Nanobody design against Cmr5

The surface covered by the nanobody is an alanine-rich helical patch, edged by acidic side chains and loops, on the bacterial CRISPR type III-B protein Cmr5. All structures and binding effects described here are computed predictions, and none is a laboratory measurement.

Target sequence: MSPESRKAVARKAAIRRWTRVRFGAAGFGVLRLPGGEAIDAGLAALAGGEETIESLLVSLAAPRLKREGVPIPRELFPNANSRLYRLLGRTSGDMAHARYLAWLRQATSFADACASARLTRGKNA

Starting nanobody: EVQLVESGGGLVQTGDSLRLSCAASGSDTSYSYMAWFRQAPGKQRELVARVSSSGNTGYADFAKVRFTISRDTAKQTVYLQMSSLRPEDTAVYYCAVYMSLRYYWGQGTQVTVSS

Residues are numbered sequentially along each chain, not by an antibody scheme. Every swap is in the binder, and each step is made on the best design so far.

The first step is Tyr33Pro, in CDR1, where the tyrosine lies against the target's Asp40, Ala41 and Ala44. For this variant, predicted affinity falls sharply relative to the starting design. No reliable complex emerges. Proline probably cannot cover the same stretch of helix, and it may also distort the binder's backbone. The tyrosine stays.

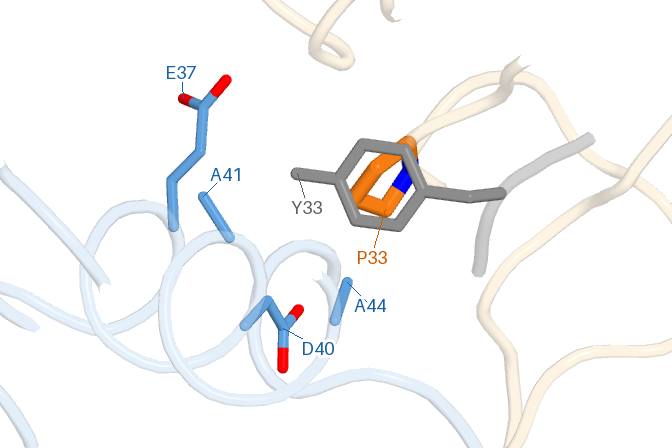
Tyr33Pro near the target's Glu37, Asp40, Ala41 and Ala44, with the old side chain gray, the new one orange and target residues blue. Here and below, any dashes link polar atoms that lie close in one sampled model; the discussion ignores those that don't recur across predictions.

The next step, Tyr33Arg, replaces the same ring over the target's Asp40, Ala41 and Ala44. Modelled recognition of the target improves on the starting design. The binder repositions, and Arg33 keeps contact with the target's Ala44 while forming a salt bridge to its Glu50. A long, positive side chain plausibly suits a place where a flat helix face meets an acidic loop residue. Arg33 is carried forward.

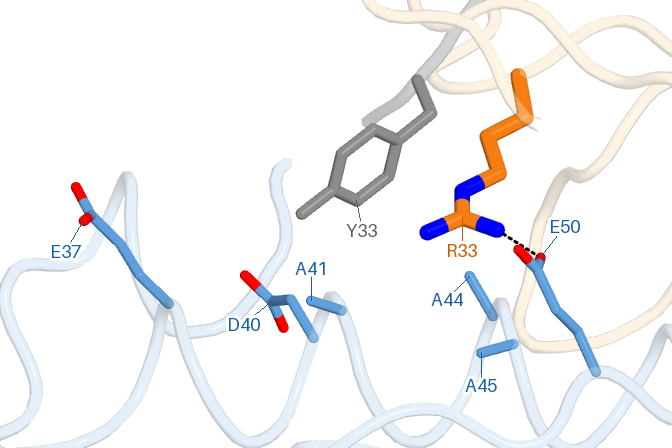
Tyr33Arg with the target's Glu37, Asp40, Ala41, Ala44, Ala45 and Glu50.

Ser30Thr/Leu101Val changes a CDR1 serine with no lasting target contact and a CDR3 leucine that now rests against the target's Phe23, Leu43 and Pro71. The predicted consequence for complex formation is a large loss. The binder can no longer be placed with confidence. Shortening a side chain in a hydrophobic cluster is a plausible cause, but this step cannot separate the swaps. Both are dropped.

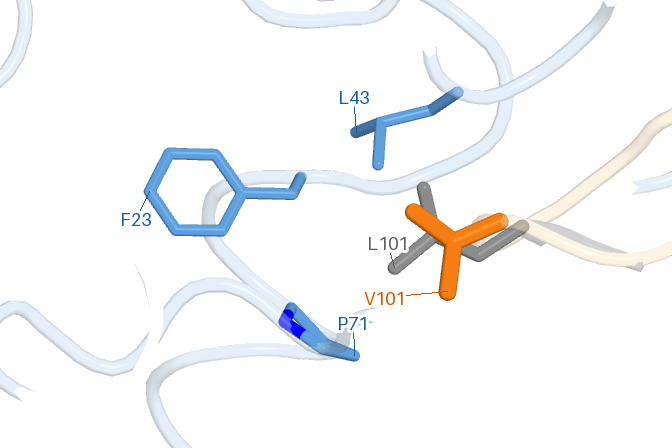
Leu101Val with the target's Phe23, Leu43 and Pro71.

Arg33Tyr/Tyr98Leu removes the arginine that meets the target's Ala44 and Glu50, along with a CDR3 ring lying over its Ala44 and Ala47. Predicted affinity falls far below that of the best design so far, and no dependable binding position is found. This variant amounts to the starting design with Leu98, and the start does form a modelled complex, so suspicion falls on position 98. Leucine may lack the broad face needed to cover the alanines. Neither swap is kept.

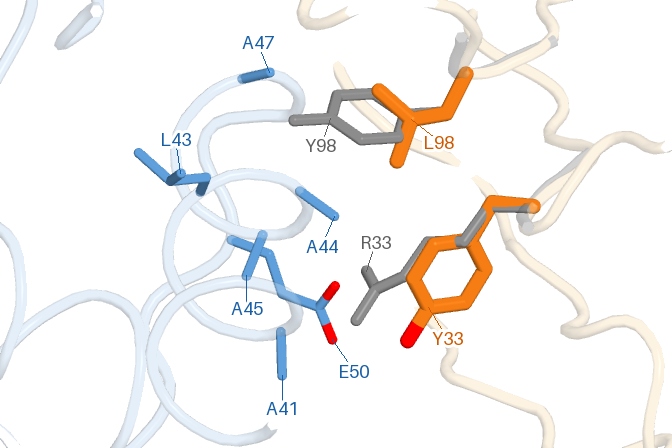
Arg33Tyr/Tyr98Leu, laid onto the earlier design's pose, with the target's Ala41, Leu43, Ala44, Ala45, Ala47 and Glu50.

Leu101Val by itself trims the side chain touching the target's Phe23, Leu43 and Pro71. Modelled recognition is much poorer than in the best design so far, again without a credible complex. This swap is therefore enough to account for the loss with Ser30Thr/Leu101Val. With arginine at 33, the binder seems to need leucine's reach into the hydrophobic cluster. Leu101 stays.

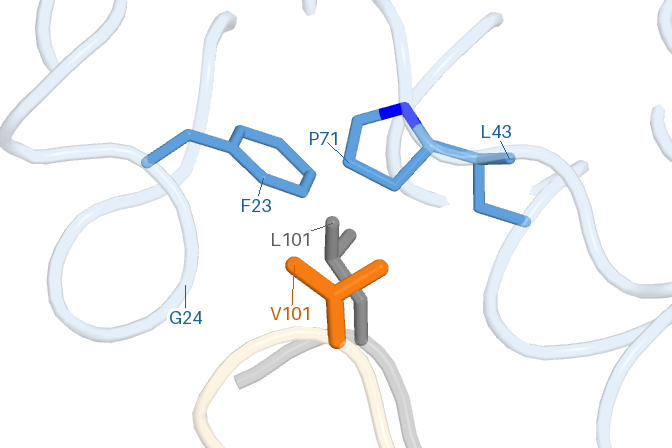
Leu101Val, laid onto the earlier design's pose, with the target's Phe23, Gly24, Leu43 and Pro71.

Ser54Asn is in CDR2. The serine hydrogen-bonds to the target's Glu37 in the starting design but has no regular partner in the Arg33 design. The swap makes essentially no difference to predicted complex formation. Asparagine finds no partner either, so one small polar group probably just replaces another in solvent. It is not adopted.

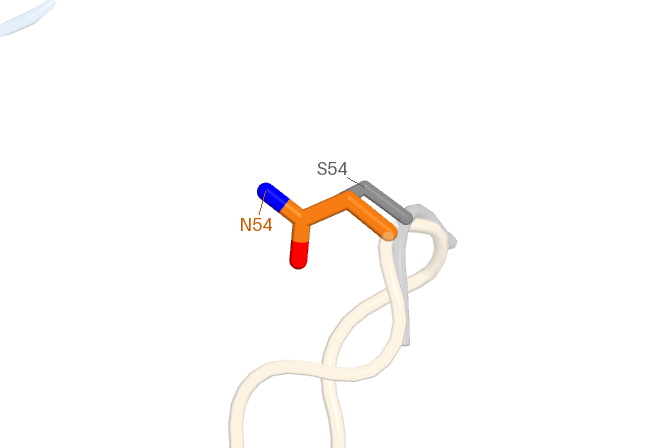
Ser54Asn, with no target residue close enough to be drawn.

Ser100Asn alters a CDR3 serine that makes no consistent contact with the target. Predicted affinity stays about level with the best design so far. The asparagine only brushes the target's Gly24 and Ala25, apparently too lightly to matter. Ser100 remains.

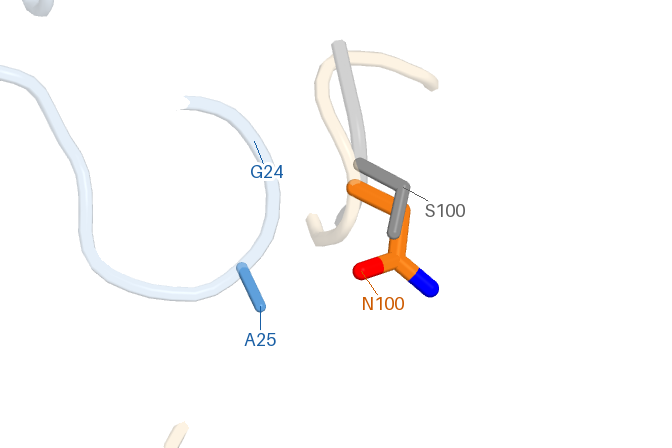
Ser100Asn with the target's Gly24 and Ala25.

Arg33Phe puts a nonpolar ring in place of the arginine that touches the target's Ala44 and pairs with its Glu50. Modelled recognition is far poorer, with no convincing placement of the binder. Losing the charge cannot be the whole explanation, since tyrosine supports a complex in the same background. Tyrosine and arginine both end in a polar group, which may be needed beside this acid-edged surface. Arg33 stays.

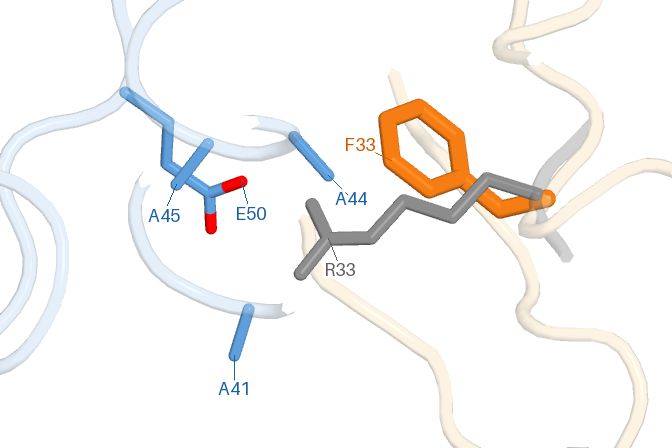
Arg33Phe, laid onto the earlier design's pose, with the target's Ala41, Ala44, Ala45 and Glu50.

Arg33Tyr/Leu101Val changes both the arginine on the target's Ala44 and Glu50 and the leucine on its Phe23, Leu43 and Pro71. The predicted consequence for complex formation is a gain over the best design so far. The binder settles into a different position, with Tyr33 back over the target's Asp40, Ala41 and Ala44 and Val101 against its Pro71 and Ile72. The binder's Arg50 gains packing with the target's Ala45 and Glu50, and its Tyr98 with the target's Leu43.

Valine at 101 thus has opposite effects in the two backgrounds. A likely reading is that residue 33 sets how the binder sits, and that the tyrosine arrangement favors a compact side chain beside the target's proline loop. Both swaps are carried forward.

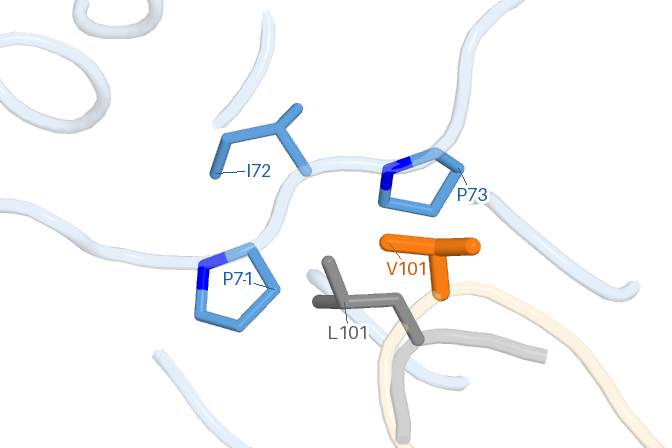
Leu101Val, with the old binder laid onto the new pose, beside the target's Pro71, Ile72 and Pro73.

Ser30Thr/Tyr31Phe changes neighbors in CDR1. Ser30 grazes the target's Ala25 and Ala26, and Tyr31 has no persistent contact. Predicted affinity falls steeply relative to the best design so far. Thr30 keeps the same light touch and Phe31 now leans on the target's Ala25, but the binder's Arg50 loses its packing against the target's Glu50. A change in CDR1 may ease the binder away from a more valuable contact, though neither swap can be singled out. Both are dropped.

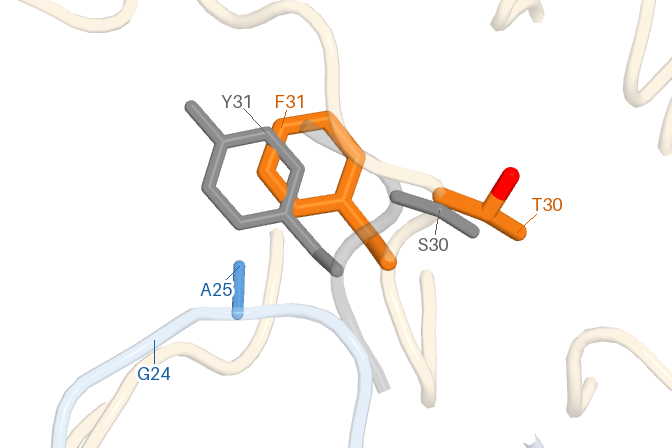
Ser30Thr/Tyr31Phe with the target's Gly24 and Ala25.

Tyr31Phe/Ser54Asn changes that same unengaged tyrosine and a serine now just within reach of the target's Glu37. Modelled recognition is much poorer than in the best design so far. Asn54 hydrogen-bonds to the target's Glu37 and Phe31 skims its Ala25, yet the binder's Arg50 comes away from the target's Ala45. Tyr31Phe is common to this loss and the previous one, which makes it a suspect, although it is not tested alone and the earlier neutral result for Ser54Asn comes from another pose. Neither swap is kept.

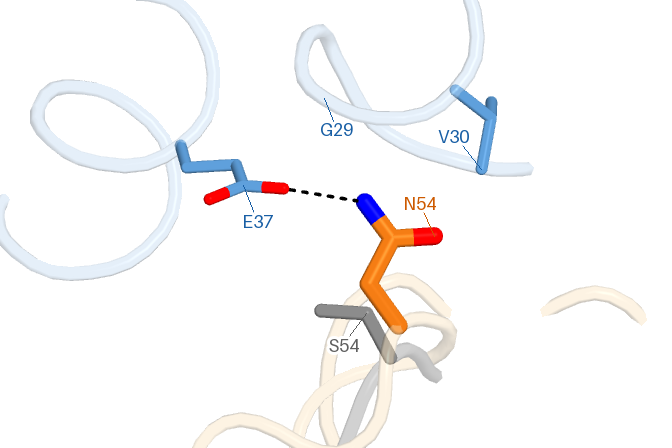
Ser54Asn with the target's Gly29, Val30 and Glu37.

Arg50Asn replaces a CDR2 arginine that runs along the target's Ala44, Ala45 and Glu50 and forms a salt bridge with that glutamate. The predicted consequence for complex formation is a large loss. Asn50 makes no sustained contact with the target. Being short and neutral, it presumably supplies neither the packing nor the charge pairing. Arg50 stays.

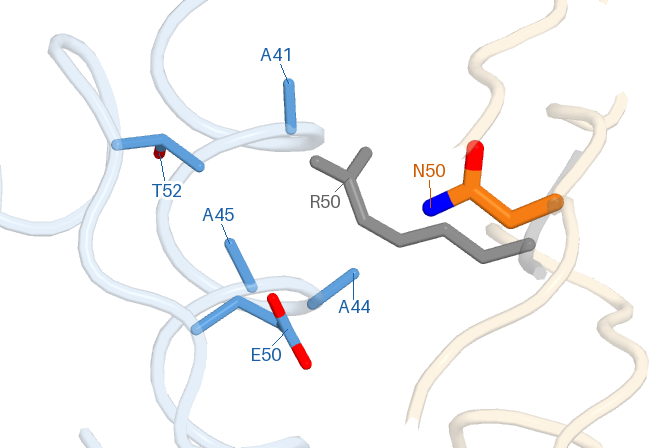
Arg50Asn with the target's Ala41, Ala44, Ala45, Glu50 and Thr52.

Tyr98Arg replaces the ring covering the target's Leu43, Ala44 and Ala47. Predicted affinity falls far below the best design so far, and the binder has no well-defined position. These target side chains are all nonpolar, so a charge placed over them would probably give up water without gaining a partner. The tyrosine is retained.

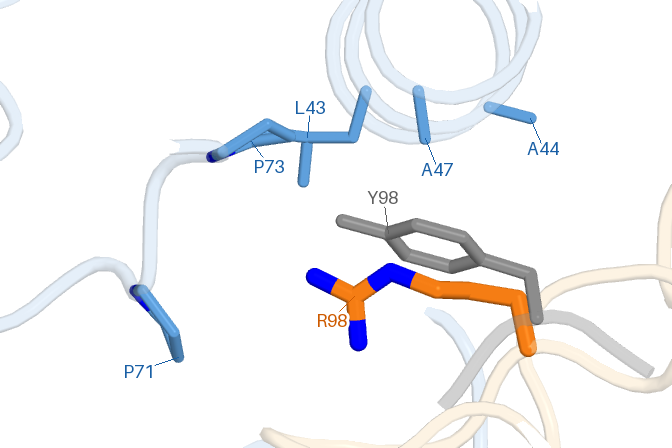
Tyr98Arg, laid onto the earlier design's pose, with the target's Leu43, Ala44, Ala47, Pro71 and Pro73.

Ser52Thr/Tyr103Phe combines a CDR2 serine that has no stable target contact with a CDR3 tyrosine resting on the target's Ala44 and Ala47. Modelled recognition is far poorer, and no trustworthy complex forms. The contacts do not explain so large an effect from an added methyl and a missing hydroxyl, and either could be responsible. Both swaps are dropped.

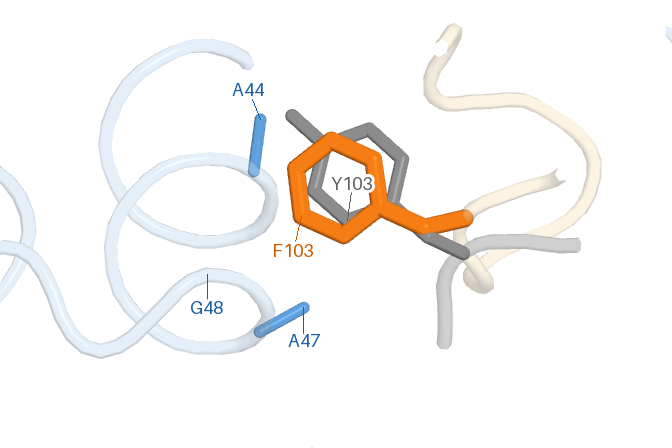
Tyr103Phe with the target's Ala44, Ala47 and Gly48.

Tyr98Lys again replaces the ring over the target's Leu43, Ala44 and Ala47. The predicted consequence for complex formation is a large loss, with no reliable placement of the binder. Lysine shares arginine's charge, but the earlier loss with leucine suggests that being nonpolar is not enough either. The flat aromatic shape probably matters, and Tyr98 stays.

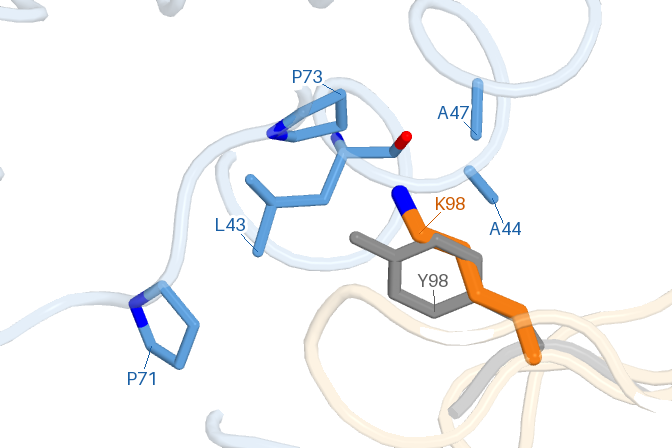
Tyr98Lys, laid onto the earlier design's pose, with the target's Leu43, Ala44, Ala47, Pro71 and Pro73.

Tyr31His/Ser54Arg changes the CDR1 tyrosine that has no regular target contact and the CDR2 serine at the fringe of the target's Glu37. Predicted affinity falls sharply relative to the best design so far. His31 finds no partner, and Arg54 only grazes the glutamate despite its opposite charge. The binder moves, parting its Arg50 from the target's Ala45 and its Val101 from the target's Ile72. That displacement is the likely cost, though it cannot be assigned to either swap. Neither is kept.

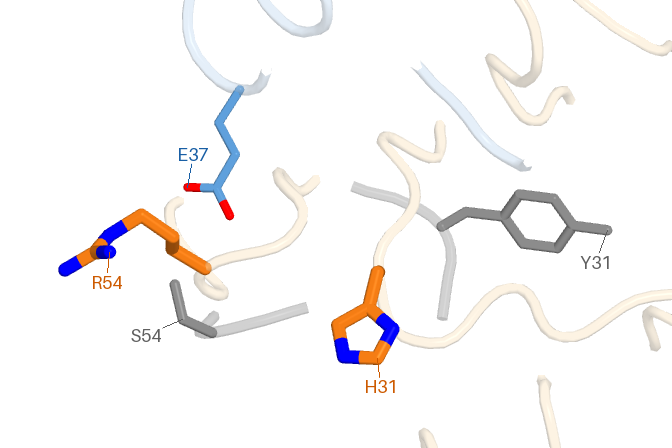
Tyr31His/Ser54Arg, with the old binder laid onto the new pose, beside the target's Glu37.

The best design overall comes from the Arg33Tyr/Leu101Val step. Because that step restores the original tyrosine, it differs from the start only by Leu101Val. It is predicted to bind far better than the start, with moderate confidence in the modelled interface.

Final nanobody: EVQLVESGGGLVQTGDSLRLSCAASGSDTSYSYMAWFRQAPGKQRELVARVSSSGNTGYADFAKVRFTISRDTAKQTVYLQMSSLRPEDTAVYYCAVYMSVRYYWGQGTQVTVSS

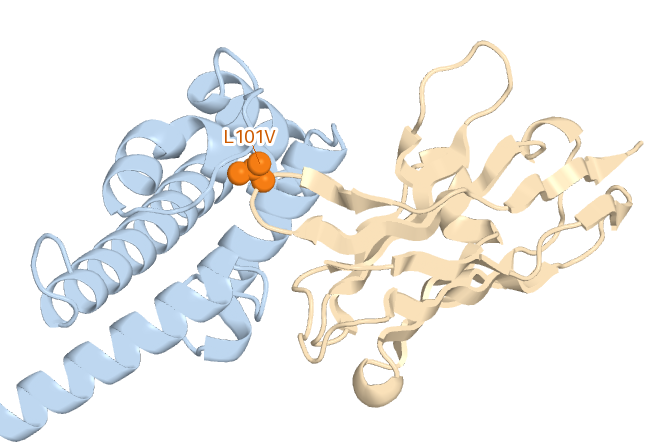
The whole final complex, with the target pale blue, the binder pale orange and the side chain that differs from the start shown as orange spheres.

The predictions favor a binder that covers the target's helix around Ala44 with broad side chains and meets its acidic edges with polar ones. Tyrosines at binder positions 33, 98 and 103 provide the cover. Arginine at 50 supplies both length and a positive charge for the target's Glu50, and Asn56 hydrogen-bonds to its Glu37. The framework residues Phe37 and Leu47, untested here, rest against the target's Gly48 and Glu50 respectively. Positions 33 and 101 are best chosen together: tyrosine with a compact valine against the target's Pro71 and Ile72 is favored most, while arginine at 33 appears to need leucine.

The predictions disfavor proline or phenylalanine at 33, charged or aliphatic replacements at 98, and a short neutral residue at 50. They also advise caution with paired swaps involving binder positions 30, 31, 52 and 54, where new contacts at the rim, when they appear, come with losses at the center of the interface.